Q: An asparagine on a helix of the target, the ribosomal processing cysteine protease Prp from Eubacteriales, lies where two helices of a 94-residue minibinder meet its surface.

The target sequence is: MICVRLYFKNYNLYRFRVEGHANYSRHGSDIVCAGVSTLVLTTINSIDAFLDETISINEQDEKKGIIDCTFLERENGVYNAQTTILLKSMVLGLESIEQKYGEYISIKKLKPKDFR

The starting binder is: SENLTEEEKQKLLKEAQEKFEEILKEAQEEFEEAEKKFSGGELEEAKLKIFAKYFHELSWFGFLFVRKQKNKEIKKKALALSIAASYKLFAMLQ

In silico complex, binder last:
């Protein structure tokens, strides 16, 4: 199962974590895993190539396919509008995949626990 | 480095393209083997599994390559090569 955690601050995404999307079966793959991986990785690459975001990525093990991506300016409350649109597009795509393939992917939206 | 000569830029892009082509060649071979081995619904299922495997592999290589670069022009061009490779893989599904 693919687990997606989306971390919000002031209604803006500043970090996301995606795991379980690289648990390939030996029999050739899960199309949902491939779709999620491509959507997430292409979004990161687009932000990195076209925009001036400071992207911090905690890569665990490539074979495990864990991505934990934090946008440092957004973590500090500075929200670039172009980055916001690209991240909203990524979230829309992930939610669309979950709606159709909910047995393969789970999305959790998390807010700061600073006194609610 | 962010300050690359045109020769250095072309070398990096060639390296990326060669790796994409290597992955696509492996995918092509697996599609051809599946077509010899299966037919009908079994072939359709096999092709989707092969597609998903190599689509993920292209995406991961593209991600790691782009992230490693500091030069924005190279990032954009490498991303374009990664997308083009994915379109070629999709064409093999047919």

What kind of evidence is there about its variants?

A: All structures and effects on binding described here are predicted by computation, and none is measured.

Q: The binder's F63, in helix 2, rests against the target's L41, I44 and I57. What does F63T do?

A: It underperforms the start in silico by a wide margin. No reliable bound arrangement emerges, so there are no new contacts to describe. Threonine is probably too small and polar to cover this hydrophobic patch.

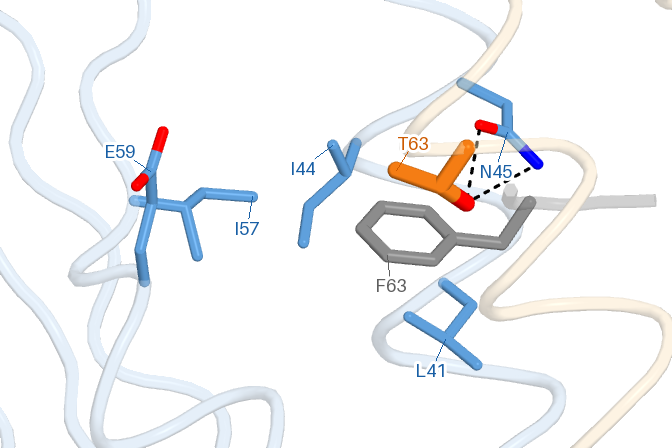
Binder mutation F63T is shown with the old side chain in gray, the new one in orange, and target L41, I44, N45, I57 and E59 in blue. Dashes in these pictures mark polar contacts in a single prediction; the text counts only contacts that most of the models share.

Q: What about E57K+K76R? The binder's E57, in helix 2, has no consistent partner, while K76, in helix 3, touches the target's A49 and F50.

A: This variant strongly outperforms the start in silico and becomes the running best, carrying both mutations forward. R76 keeps both neighbors and hydrogen-bonds to the backbone of target A49, while K57 grazes target E62.

Other contacts shift too. Binder H56 gains a hydrogen bond to the target's E62 backbone and loses its packing against Y24, binder W60 trades target G65 for Q60 and D61, and binder F63 leaves target I57. Arginine's extra hydrogen bond may help, but neither mutation can be credited alone.

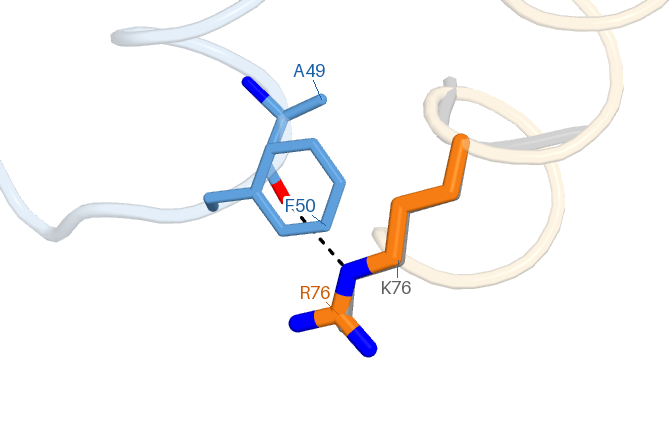
Binder mutation K76R is shown beside target A49 and F50.

Q: Binder V66, in helix 2, touches that target asparagine, N45. How does V66F fare?

A: In silico it greatly underperforms the running best. The ring reaches target N45, D48 and A49, but N45 loses its hydrogen bond to the binder's G62 backbone and its contact with binder F63. Binder K72 also leaves target A49. The added bulk probably disturbs a close fit.

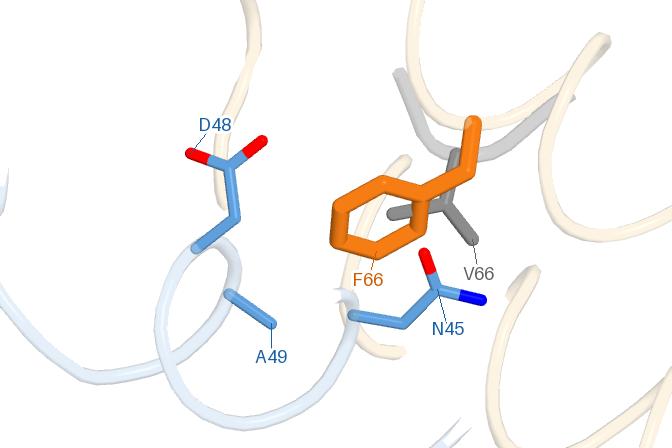
Binder mutation V66F appears with target N45, D48 and A49.

Q: In helix 3, binder K72 hydrogen-bonds to the target backbone at D48 and L51 and touches A49. What happens with K72L?

A: The variant underperforms heavily in silico. Leucine only brushes target D48 and A49, and the bond from binder G62 to target N45 disappears. Lysine's amine likely suits the exposed carbonyls at the end of the target helix, to which a leucine side chain cannot donate hydrogen bonds.

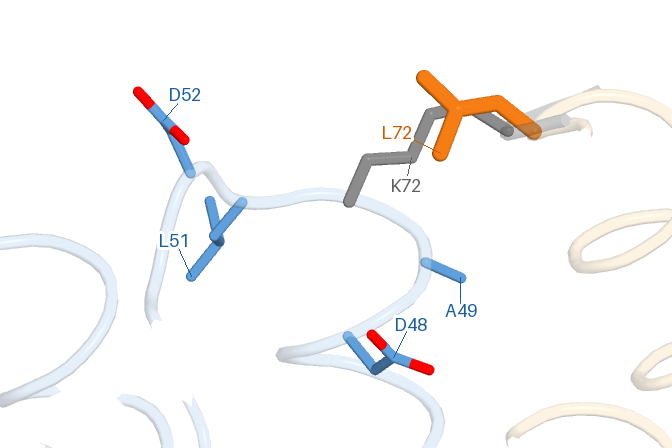
Binder mutation K72L is drawn with target D48, A49, L51 and D52.

Q: Binder E45, in helix 2, lies against target H27. Does E45R change anything?

A: It performs about level with the running best in silico and is not kept. Arginine finds no lasting partner, which suggests the H27 contact contributes little.

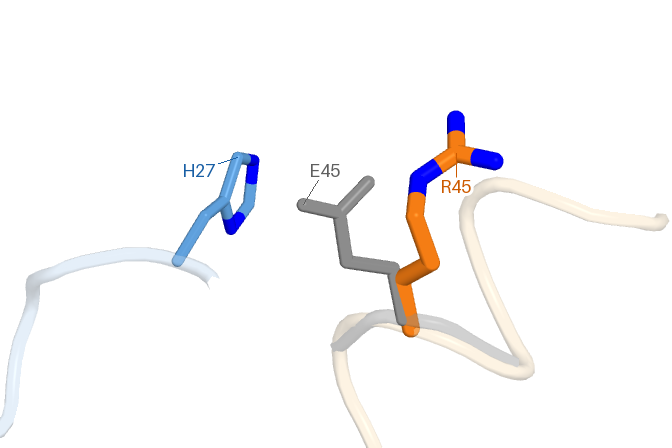
Binder mutation E45R is shown near target H27.

Q: And E45S, replacing the same neighbor of target H27 with something small?

A: The computed result is again essentially unchanged, so E45 stays. Serine makes no persistent contact either. Neither size nor charge seems to matter much here.

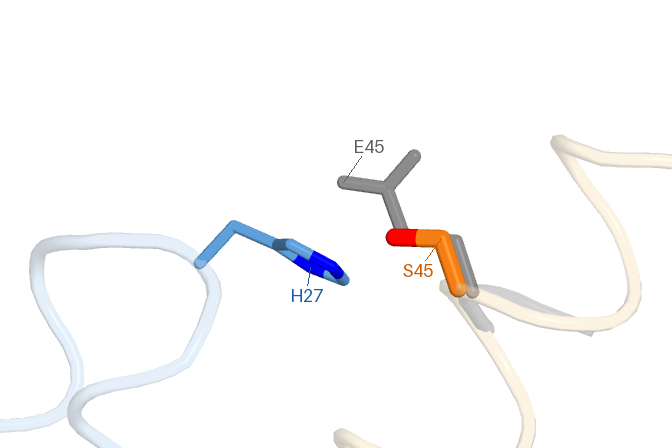
Binder mutation E45S is shown near target H27.

Q: Binder K75, in helix 3, sits against target D48 and A49 and forms a salt bridge with D48. What comes of K75R?

A: It underperforms in silico. Arginine keeps both neighbors but hydrogen-bonds to the D48 backbone in place of the salt bridge. Binder R67 picks up target I57, and binder K72 gains a salt bridge to target D52 while leaving A49. Those gains may not repay the loss of the original charge pairing.

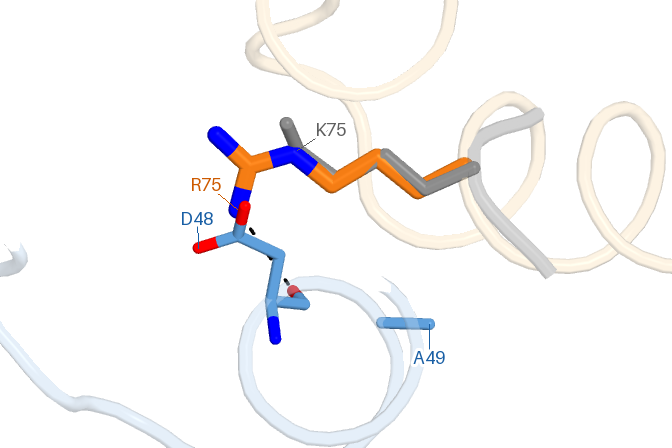
Binder mutation K75R appears beside target D48 and A49.

Q: Binder R67, in helix 2, forms a salt bridge with target D48 and a hydrogen bond to the I55 backbone. Binder L79, in helix 3, touches target N45. How does R67K+L79F do?

A: The pair underperforms the running best in silico. K67 gives up both polar links and leans on target I57, while F79 spreads over target T42, N45 and S46. Binder G62 and F63 lose their contacts with N45, and binder K72 loses target A49. Crowding near N45 is a plausible cause, though the two mutations' effects cannot be separated.

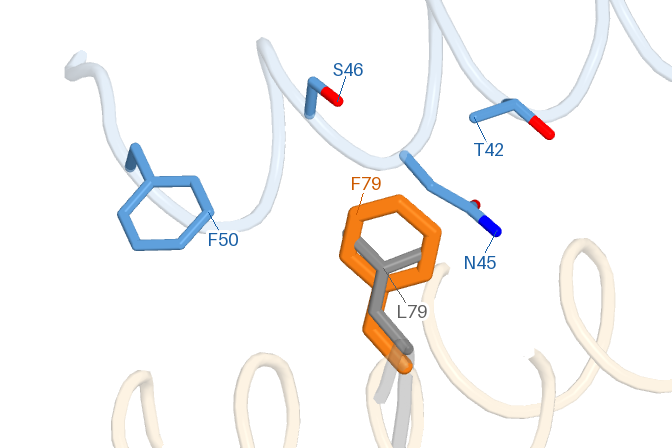
Binder mutation L79F is drawn with target T42, N45, S46 and F50.

Q: In the running best, binder F63 contacts target L41, I44, N45 and I67. What about F63V?

A: It underperforms severely in silico, and the binder cannot be placed on the target with confidence. Since nonpolar valine suffers as threonine does, the patch seems to need a side chain with more size and reach.

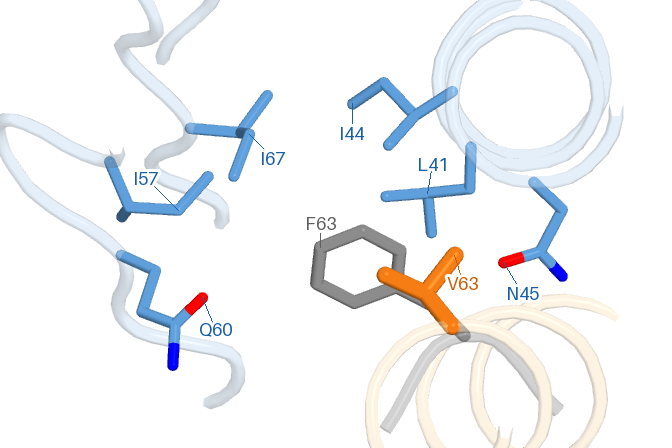
Binder mutation F63V is shown among target L41, I44, N45, I57, Q60 and I67.

Q: Binder A52, in helix 2, meets target D30 and I31. What is the effect of A52I?

A: In silico, the variant underperforms. Isoleucine touches the same residues, but binder F51 loses target I31, and binder H56 loses its bond to the target's E62 backbone. The larger, branched side chain may push its neighbors off the surface.

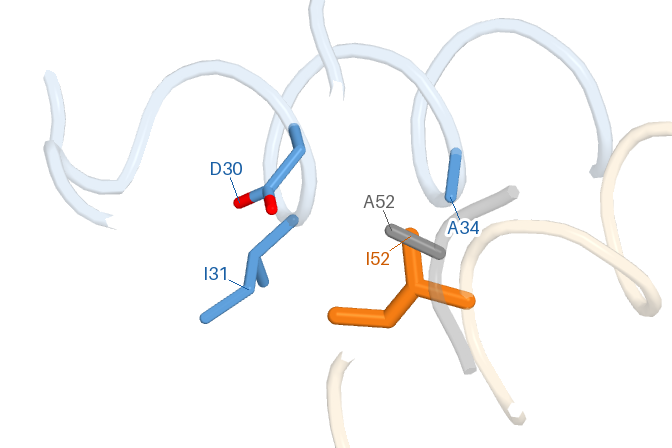
Binder mutation A52I appears with target D30, I31 and A34.

Q: One helical turn along, binder F55 covers target A34 and T38. How does F55L compare?

A: It outperforms the running best in silico and takes its place, so F55L is carried forward. Leucine keeps A34 and lets go of T38. It may fit more easily against the target helix, but the contacts alone do not explain the gain.

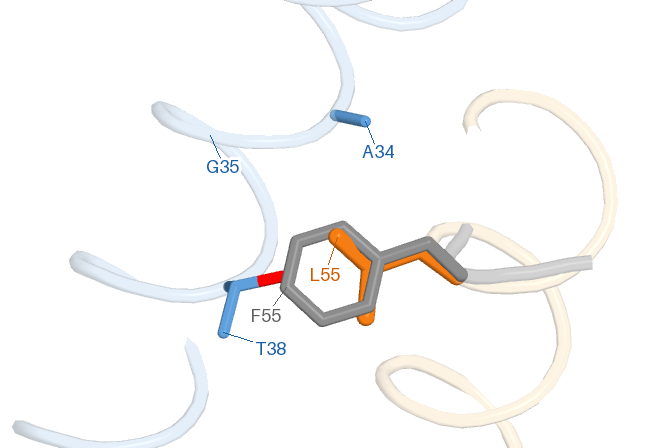
Binder mutation F55L is drawn with target A34, G35 and T38.

Q: Binder Q10, in helix 1, has no regular contact with the target. What does Q10E do?

A: It makes no appreciable difference in silico and is not kept. Glutamate also stays clear of the target, probably too far away for its charge to matter.

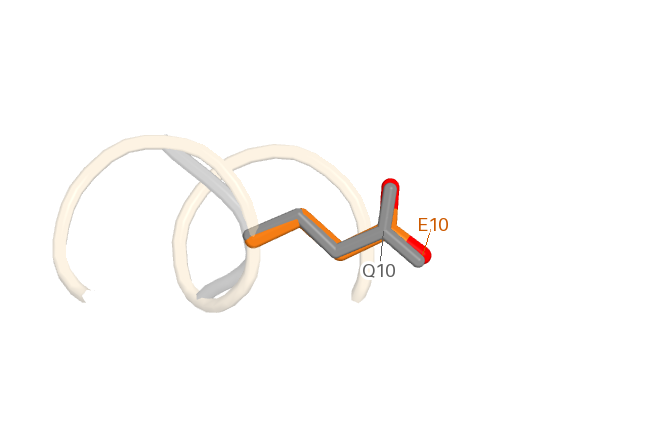
Binder mutation Q10E is shown with no target residue close enough to draw.

Q: Binder L55 now touches target A34, and binder R67 still holds target D48 and the I55 backbone. What about L55K+R67W?

A: The variant roughly ties the running best in silico, and neither mutation is retained. K55 contacts and hydrogen-bonds to target T38, while W67 lies across target D48, I55 and I57. The bond from binder G62 to target N45 is lost. Gains and losses may cancel, or both positions may simply tolerate these residues.

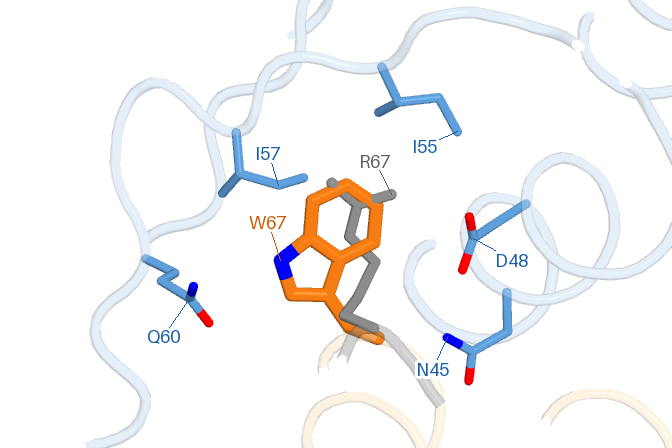
Binder mutation R67W appears with target N45, D48, I55, I57 and Q60.

Q: What if R67L alone replaces that partner of target D48 and I55?

A: Performance in silico is about the same, so R67 stays. Leucine settles against target I57, and the backbone hydrogen bond to target N45 moves from binder G62 to F63. Nonpolar contact can apparently substitute for arginine's polar links.

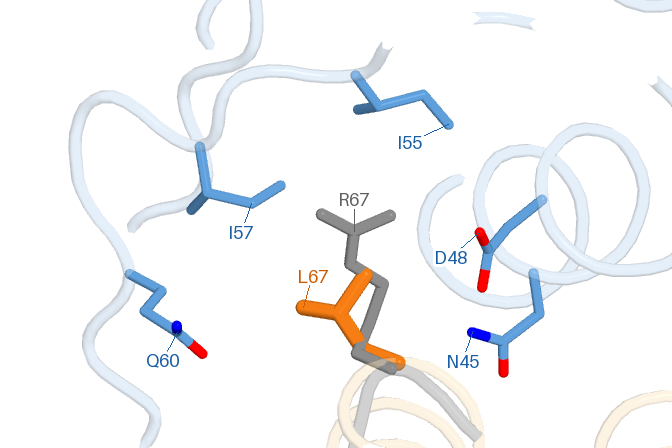
Binder mutation R67L is shown with target N45, D48, I55, I57 and Q60.

Q: Binder L64, in helix 2, only skims target Q60. How does L64S fare?

A: It comes out on a par with the running best in silico and is not adopted. Serine has the same faint contact, suggesting a peripheral position.

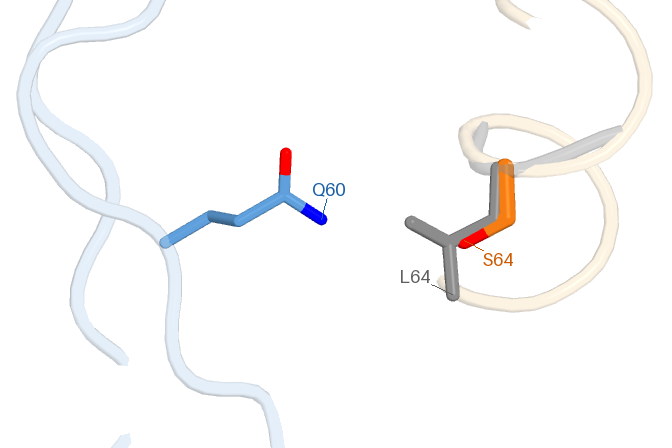
Binder mutation L64S is drawn beside target Q60.

Q: Binder H56, in helix 2, touches target H21 and A22 and hydrogen-bonds to S37 and the E62 backbone. What happens with H56K?

A: The variant outperforms in silico, and H56K joins the running best. Lysine lies along target C33 and A34 and keeps none of histidine's hydrogen bonds. A flexible, positive side chain may suit a region with acidic residues nearby, but no salt bridge appears, so the reason is uncertain.

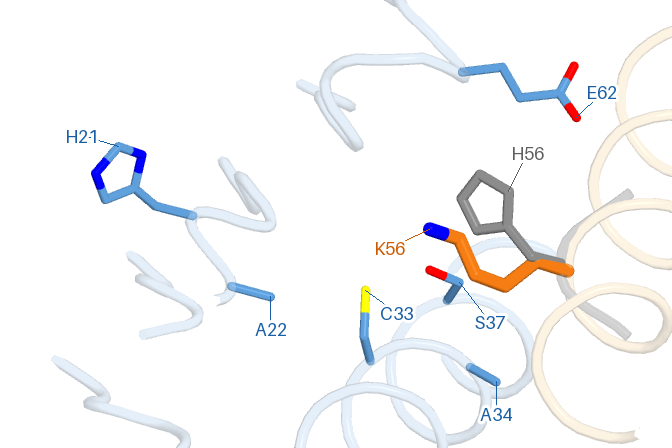
Binder mutation H56K appears among target H21, A22, C33, A34, S37 and E62.

Q: Binder G62, in helix 2, hydrogen-bonds through its backbone to target N45. What does G62N do?

A: It underperforms the running best in silico. The new asparagine makes only glancing contact with N45, the hydrogen bond is gone, and binder F51 loses target I31. Having no side chain probably lets glycine approach more closely.

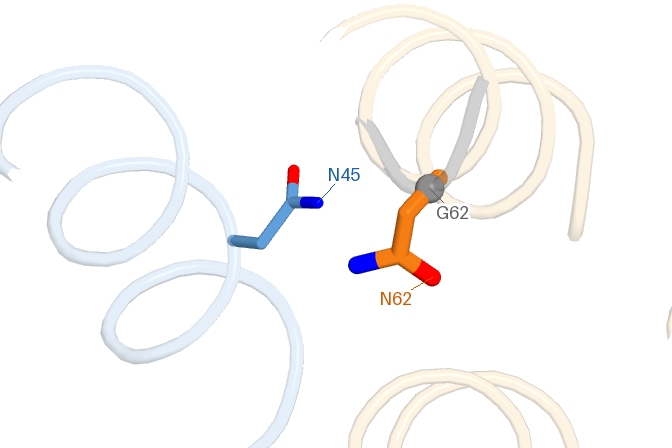
Binder mutation G62N is shown beside target N45.

Q: Which design is best overall?

A: The one carrying F55L+H56K+E57K+K76R, which far outperforms the start in silico and has a confidently predicted interface.

Its sequence is: SENLTEEEKQKLLKEAQEKFEEILKEAQEEFEEAEKKFSGGELEEAKLKIFAKYLKKLSWFGFLFVRKQKNKEIKRKALALSIAASYKLFAMLQ

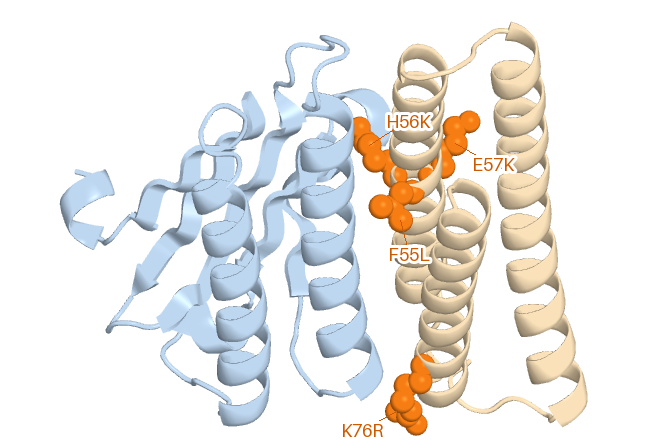
The final complex is shown with the target in pale blue, the binder in pale orange, and the side chains of F55L+H56K+E57K+K76R as orange spheres.

Q: So what does this target want from a binder?

A: The predictions favor an interface built from binder helices 2 and 3, with a large hydrophobic residue, F63, against target L41, I44, N45 and I67. Beside it, binder W60 covers target L41 and Q60 through E62, and binder S59 hydrogen-bonds to target T38, though no variant tests either.

Around target N45, they favor glycine at binder position 62 and a compact valine at 66. Toward target D30 through A34, they prefer alanine at binder position 52, leucine over phenylalanine at 55, and lysine over histidine at 56. Near target D48 through L51, they favor positive hydrogen-bond donors on the binder: K72 for the backbone, K75 for the salt bridge, and R76, whose benefit is seen only together with K57.

Binder positions 10, 45, 64 and 67 appear tolerant. The predictions argue against shrinking F63, adding bulk at 52, 62 or 66, making 72 nonpolar, or assuming that arginine can stand in for lysine at 75.